# Mutating a minibinder against a universal stress protein

The target was a universal stress protein from Alphaproteobacteria, or possibly one domain of it. Its binding site comprised a largely hydrophobic strand and the helices and loops around it.

Target sequence: MFNNILVAVDLDDETGWGRVLSAALEIARASNARVHLIHVVPGFGLSVVGQYFPEGTEERILAEAQSNLHSFAEEHVDADLRDSCVIGNGTVYQEILDGADRIGADLIVMGSHRPSMRDYLLGPNAARVVRHAPVSVLVVRD

Starting binder, 64 residues: SLFDDGVELVLTLRGAFGGPDDDAEIVLDAKSSPTLEELQARYSDKEIAVARELFPSFFERIEQ

Backbone model:
Amino acid sequence: MFNNILVAVDLDDETGWGRVLSAALEIARASNARVHLIHVVPGFGLSVVGQYFPEGTEERILAEAQSNLHSFAEEHVDADLRDSCVIGNGTVYQEILDGADRIGADLIVMGSHRPSMRDYLLGPNAARVVRHAPVSVLVVRD
Amino acid sequence: SLFDDGVELVLTLRGAFGGPDDDAEIVLDAKSSPTLEELQARYSDKEIAVARELFPSFFERIEQ
Repeated sequence: MFNNILVAVDLDDETGWGRVLSAALEIARASNARVHLIHVVPGFGLSVVGQYFPEGTEERILAEAQSNLHSFAEEHVDADLRDSCVIGNGTVYQEILDGADRIGADLIVMGSHRPSMRDYLLGPNAARVVRHAPVSVLVVRD
Repeated sequence: SLFDDGVELVLTLRGAFGGPDDDAEIVLDAKSSPTLEELQARYSDKEIAVARELFPSFFERIEQ
């Protein structure tokens, strides 16, 4: 059914990435698909606070994220399914869409928290990915 | 399993199996514990077949 799955993992949310990845791996095994991972670091140009950091801080954060994502992939994704690891830097939903296009994804898998007031609404990034993606999207809500 | 914690899966299919403009939205909600009959009342046979192929563990759970 699918050939290339892009899985958006929030490495800073240890309670959330497990379910997202488990859903993606179930699909990948059913389809014999390649599993690509993306983690997005929000760009410092999106935050007023970013102007207070020492020079080179962004580069260090991105390098640490790359190392962490690579180690995460080795630990949690079987080698026969595992493919690209991508670090995005910028607007979360846009980096996910761009990453999907670059790796030729035919499915995007991502998480969302259920809003407390509206159980069927997606979080902002998931809603934007679903709205704009030209490919299939799986949103995993807890 | 994946569904023991009450996760909800929202699958938006973009022309993936029925032709170029065949979009569908399929929701599999472990918390609501739907029956197969409830899913069949909401979704086409084609949509159910895709969901079963992708998430056999969900359907094993609701049918057992």

All structures and binding outcomes here came from computation, not measurement.

In the starting model, binder residues 8 to 12 formed a strand hydrogen-bonded to the backbone of target V137, V139 and R141. Binder D5 made a salt bridge with target R19, while binder residues 54 to 57 lay near target E26 and I27. Each mutant was compared with the parent sequence, the best design up to that point.

## A16L + K31R + E53V + L54K

This mutant was predicted to diminish binding sharply and was discarded. Binder L54 had rested against target M1, F2 and I27, a hydrophobic patch that may suit lysine poorly. K31R also preserved a positive charge near target R114. The mutant could not be placed reliably on the target, so the cause remained uncertain.

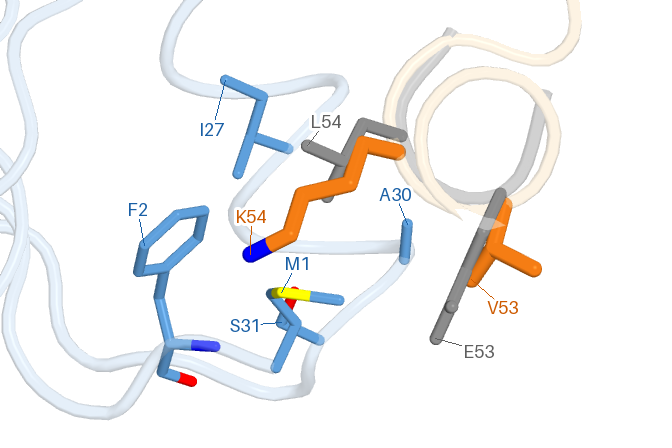
L54K and E53V laid onto the parent's pose near target M1, F2, I27 and A30, with old side chains gray, new ones orange and target residues blue. Dashes in these pictures mark polar contacts in a single prediction; a bond that most other predictions lack is treated as absent in the text.

## V10I + R14F + L54F

Predicted binding was greatly reduced. Binder I10 kept the backbone bond to target V139, and F54 extended its reach to target A30. Binder F14 lay against target P134 and V135 but lacked arginine's hydrogen bonds to the backbone of target V130 and A133. Binder F55 also lost target L138, suggesting that the added bulk disturbed the fit.

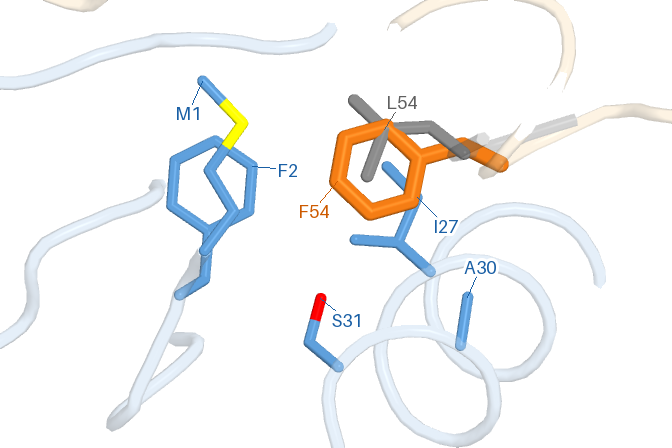
L54F beside target M1, F2, I27 and A30.

## D5T + L13M + V50I + L54M

These mutations were predicted to diminish binding. Threonine at binder position 5 could not sustain the salt bridge with target R19, a plausible cost. Among the hydrophobic exchanges, binder M13 gained contact with target F2, I50 only grazed target M1, and M54 kept leucine's partners.

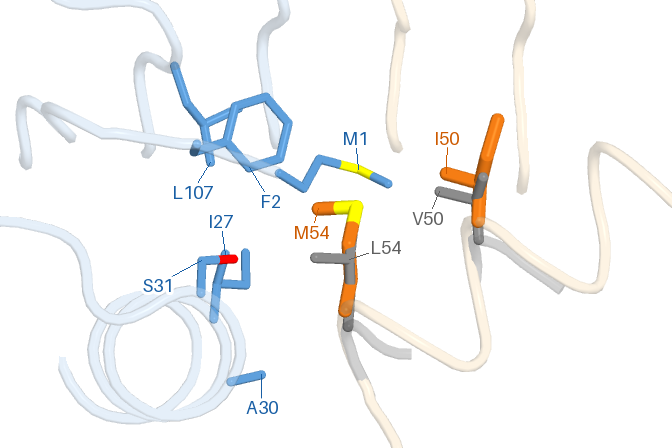
L54M and V50I near target M1, F2 and I27.

## L2Q + E8Q + V10F + L54F

Predicted binding fell steeply. Binder Q2 left target R19 and hydrogen-bonded to target A23 and E26, while Q8 traded the salt bridge with target R141 for neutral hydrogen bonds. Binder F10 reached target L122 and V130, but T12 lost V130, as though displaced by the ring. Binder F54 no longer met target M1.

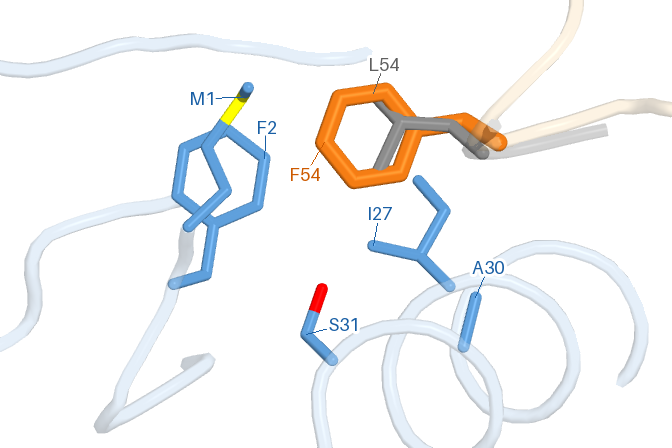
L54F among target M1, F2, I27 and A30.

## T12Y + E53K + F55I

This combination was predicted to boost binding and became the parent sequence. Binder T12 had rested its side chain on target V130 alone. Tyrosine spread over target V130, V137 and V139 while preserving the backbone bond to V137, and covering these valines probably helped. Binder I55 kept only target I27 of phenylalanine's partners, and K53 merely brushed target A30. The individual contributions were not separated.

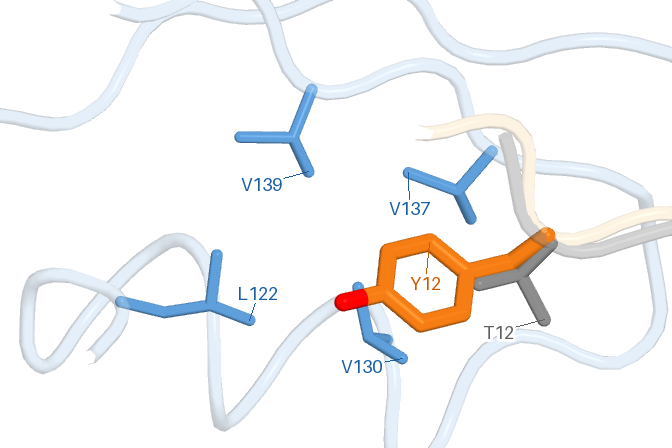
T12Y beside target L122, V130, V137 and V139.

## V10I + R14K + S33F + A41K

Predicted binding was improved, and all four mutations entered the parent sequence. Binder I10 retained the backbone bond to target V139. Binder K14 gave up arginine's hydrogen bond to target V130, kept the backbone bond to target S136 and lay along target P134 and V135, a surface suited to lysine's hydrocarbon stem. Binder L9 gained target A23, whereas positions 33 and 41 made no lasting contact. These modest changes did not clearly explain the gain.

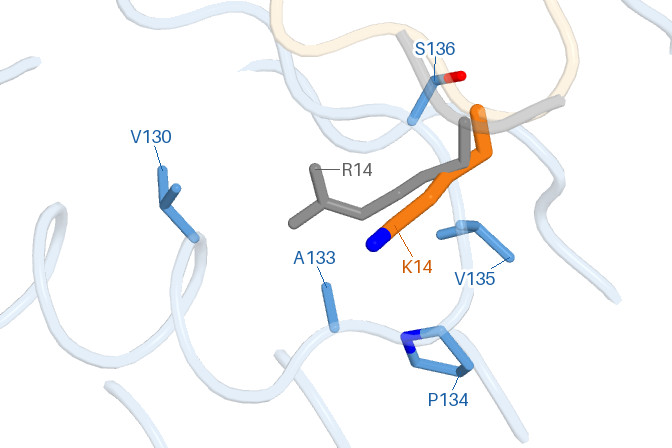
R14K near target V130, A133, P134, V135 and S136.

## I10F + K14P + I55F + S57E

A large reduction in binding was predicted. Binder S57 had hydrogen-bonded to target E26, and glutamate replaced those bonds with a likely repulsion between negative charges. Binder P14, lacking an amide hydrogen, lost the backbone bond to target S136. Binder F10 and F55 both touched more of the target, apparently without compensating.

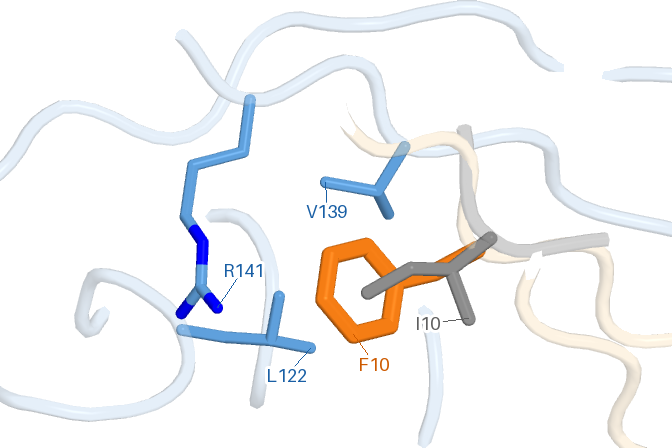
I10F beside target L122, V139 and R141.

## L11I + V50A + P56E

Predicted binding dropped far below that of the parent sequence. No dependable model of the complex emerged, leaving only the old contacts as a guide. Binder L11 had leaned on target L138, and P56 on target E26. Glutamate at position 56 may have been repelled by E26, or the loss of proline may have altered the start of the binder's third helix.

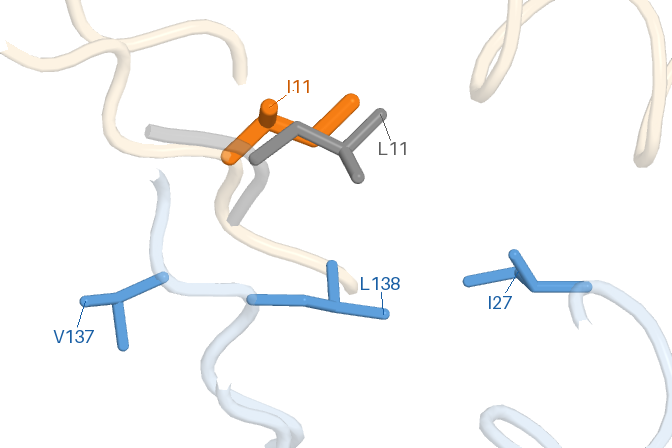
L11I near target I27, V137 and L138.

## L2M + L13F + P56L

These mutations were predicted to diminish binding severely, and the mutant's position on the target was unresolved. In the parent sequence, binder L2 had touched target R19, while L13 only skimmed target F2 and S136. Leucine at binder position 56 added no charge, so repulsion from target E26 could not explain both this result and the previous one. Proline's shape may have mattered.

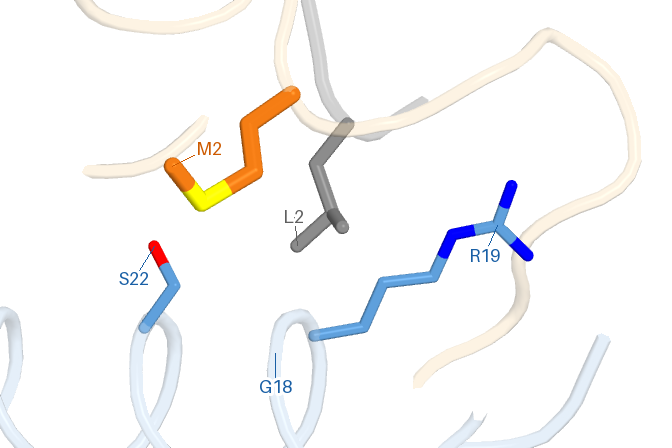
L2M near target G18, R19 and S22.

## L2M + V7I + E8D + L11M

Predicted binding was essentially unchanged, and the parent sequence was kept. Binder D8 preserved the salt bridges that E8 by then made with target R114 and R141. Binder M2 and I7 stayed against target R19, with I7 also reaching target D142. Binder M11 still met target L138, although L9 lost it. The tolerance of L2M here made it a less likely cause of the previous loss.

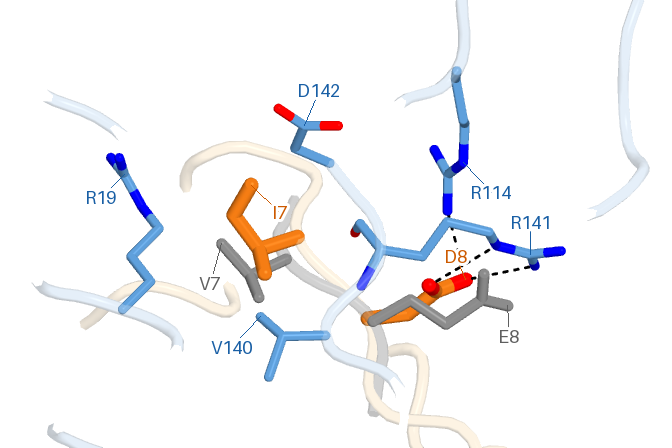
E8D and V7I near target R19, R114, R141 and D142.

## L2I + E8F + P56E

Predicted binding was strongly reduced. Phenylalanine removed the charge with which binder position 8 had paired with target R114 and R141, and P56E again put an acid where proline had met target E26. Binder L2, the third residue replaced, had contacted target R19. Without a trustworthy bound structure, these effects could not be distinguished.

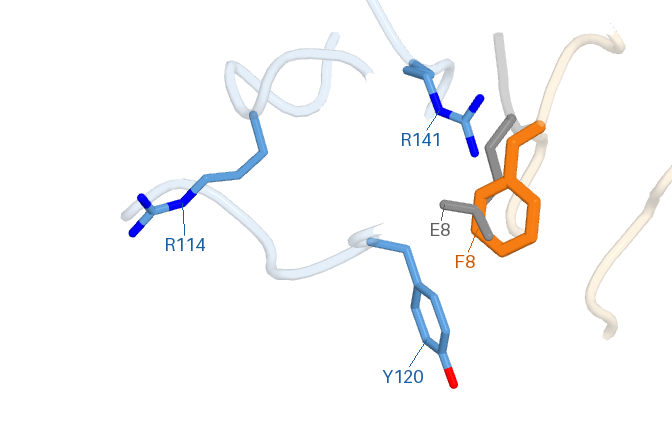
E8F near target R114, Y120 and R141.

## I10E + Y12V + I55V

This mutant was predicted to diminish binding. Binder Y12 had covered target L122, V130, V137 and V139, whereas valine reached only V130 and V137, consistent with a benefit from the larger ring. Binder E10 kept its backbone bond to target V139 but brought a charge near hydrophobic residues. Binder V55 still touched target I27, which L54 lost.

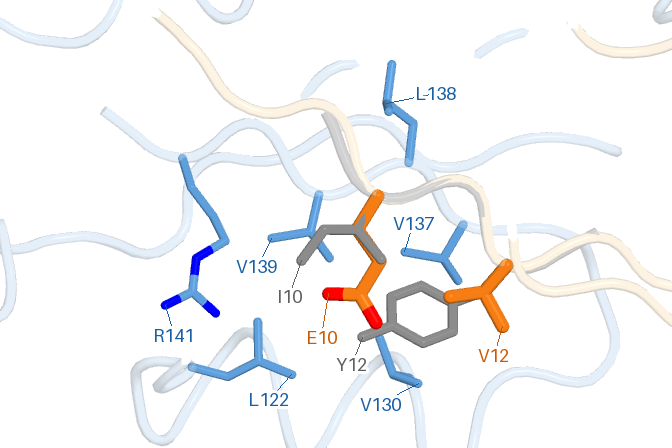
Y12V and I10E beside target L122, V130, V137, V139 and R141.

## E8M + L9V + L54N

Predicted binding stayed about level, so the parent sequence remained. Binder M8 lost the salt bridges but kept its backbone bond and side-chain packing with target R141. Binder V9 retained only target L138, and N54 only target I27, while I10 gained target L121. The contacts did not explain why so much loss was tolerated, but neither an acid at position 8 nor leucine at 54 appeared indispensable.

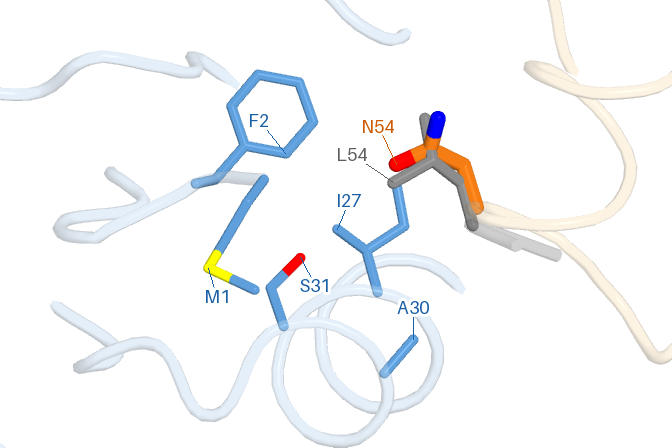
L54N near target M1, F2 and I27.

## V7L + E8R + L54M + I55T

Binding was predicted to weaken. Binder R8 hydrogen-bonded to the backbone of target D119, but put a positive charge beside target R141 in place of the salt bridges. Since a neutral methionine had been tolerated there, repulsion was a likelier cost than the missing acid. Binder L7 added target V140, while M54 and T55 kept their predecessors' partners.

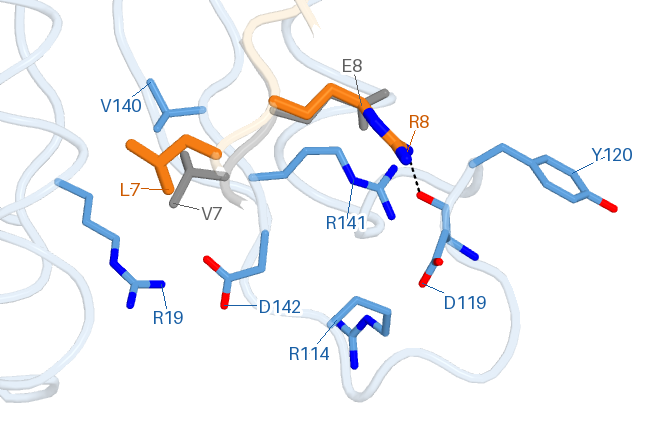
E8R and V7L near target R19, R114, D119, V140 and R141.

## L9W + K53Q + P56K

Predicted binding was much reduced. Binder W9 met the same target residues as leucine, A23, L138 and V140, and Q53 remained peripheral. Despite its opposite charge, binder K56 scarcely reached target E26, and neighboring I55 lost target I27. Either the bulky tryptophan or the missing proline could have shifted this part of the binder.

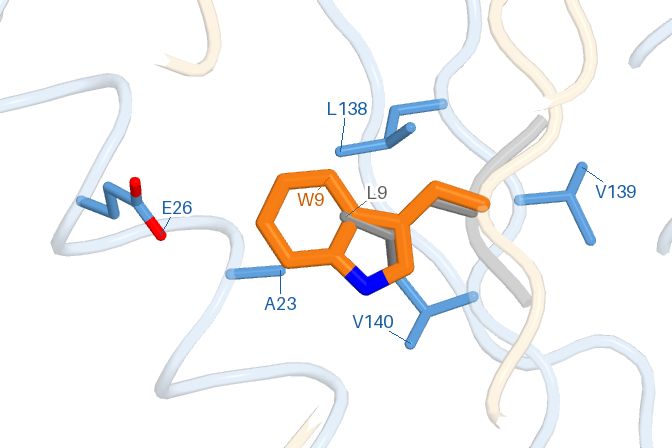
L9W beside target A23, E26, L138 and V140.

## E8A + L9M + L13N + K14R

This set was predicted to diminish binding substantially. Binder A8 kept the backbone bond to target R141 but lost the salt bridges and, unlike methionine, the packing too. Binder M9 retained leucine's partners. Binder N13 hydrogen-bonded to target S136, and R14 regained bonds to the backbone of target V130 and A133, so added hydrogen bonds did not ensure a better prediction.

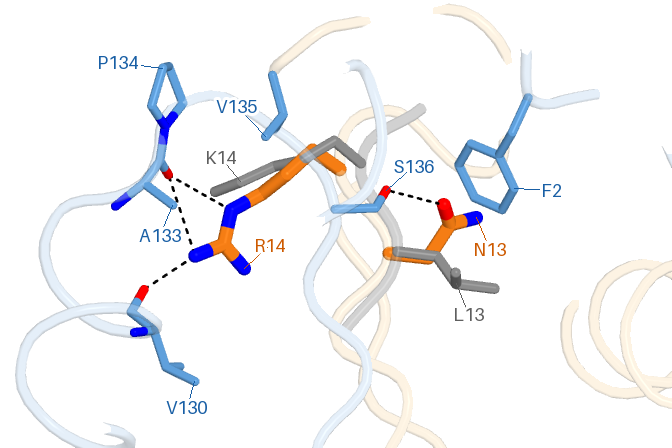
K14R and L13N near target F2, V130, A133 and S136.

## L2Y + Y12W + K14T + L54N

A large fall in binding was predicted, with no credible arrangement of the two chains. Tryptophan may have been too large for the surface that binder Y12 covered around target V130. The mutations at binder positions 2 and 14 also altered residues that had met target R19 and P134, respectively. L54N, tolerated earlier, was a weaker suspect.

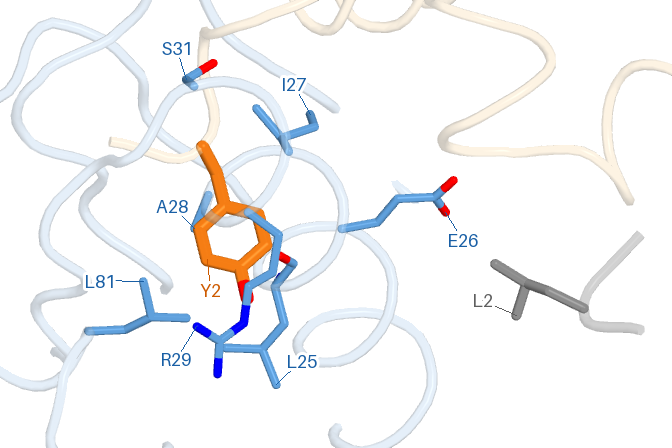
L2Y laid onto the parent's pose near target L25, E26, I27 and R29.

## The resulting design

The best design combined T12Y + E53K + F55I with V10I + R14K + S33F + A41K. Its interface was modelled with confidence, and its predicted binding was greatly improved over the start.

Final binder: SLFDDGVELILYLKGAFGGPDDDAEIVLDAKSFPTLEELQKRYSDKEIAVARKLIPSFFERIEQ

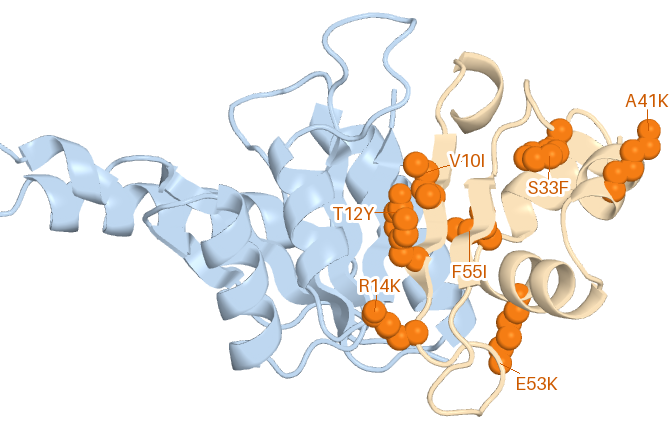
The final complex, with the target pale blue, the binder pale orange and side chains that differ from the start as orange spheres.

## What the predictions favored

Because mutations always came in groups, each preference was an inference. The predictions favored a binder strand paired with target V137, V139 and R141, with tyrosine at position 12 covering target L122 and the nearby valines. Medium-sized hydrophobic residues suited binder positions 9 to 11, with 9 and 11 facing target L138. Position 8 accepted an acid or methionine against target R141, and lysine at 14 fitted along target P134 and V135.

On the flanks, the best design kept binder D5 paired with target R19, aliphatic residues at 54 and 55 against target I27, and P56 and S57 against target E26. Every mutant that replaced P56 suffered a large predicted loss, as did those that introduced phenylalanine at 10 or 54 or tryptophan at 9 or 12. The predictions argued for avoiding such bulk, along with a positive charge beside target R141 or a negative one beside target E26.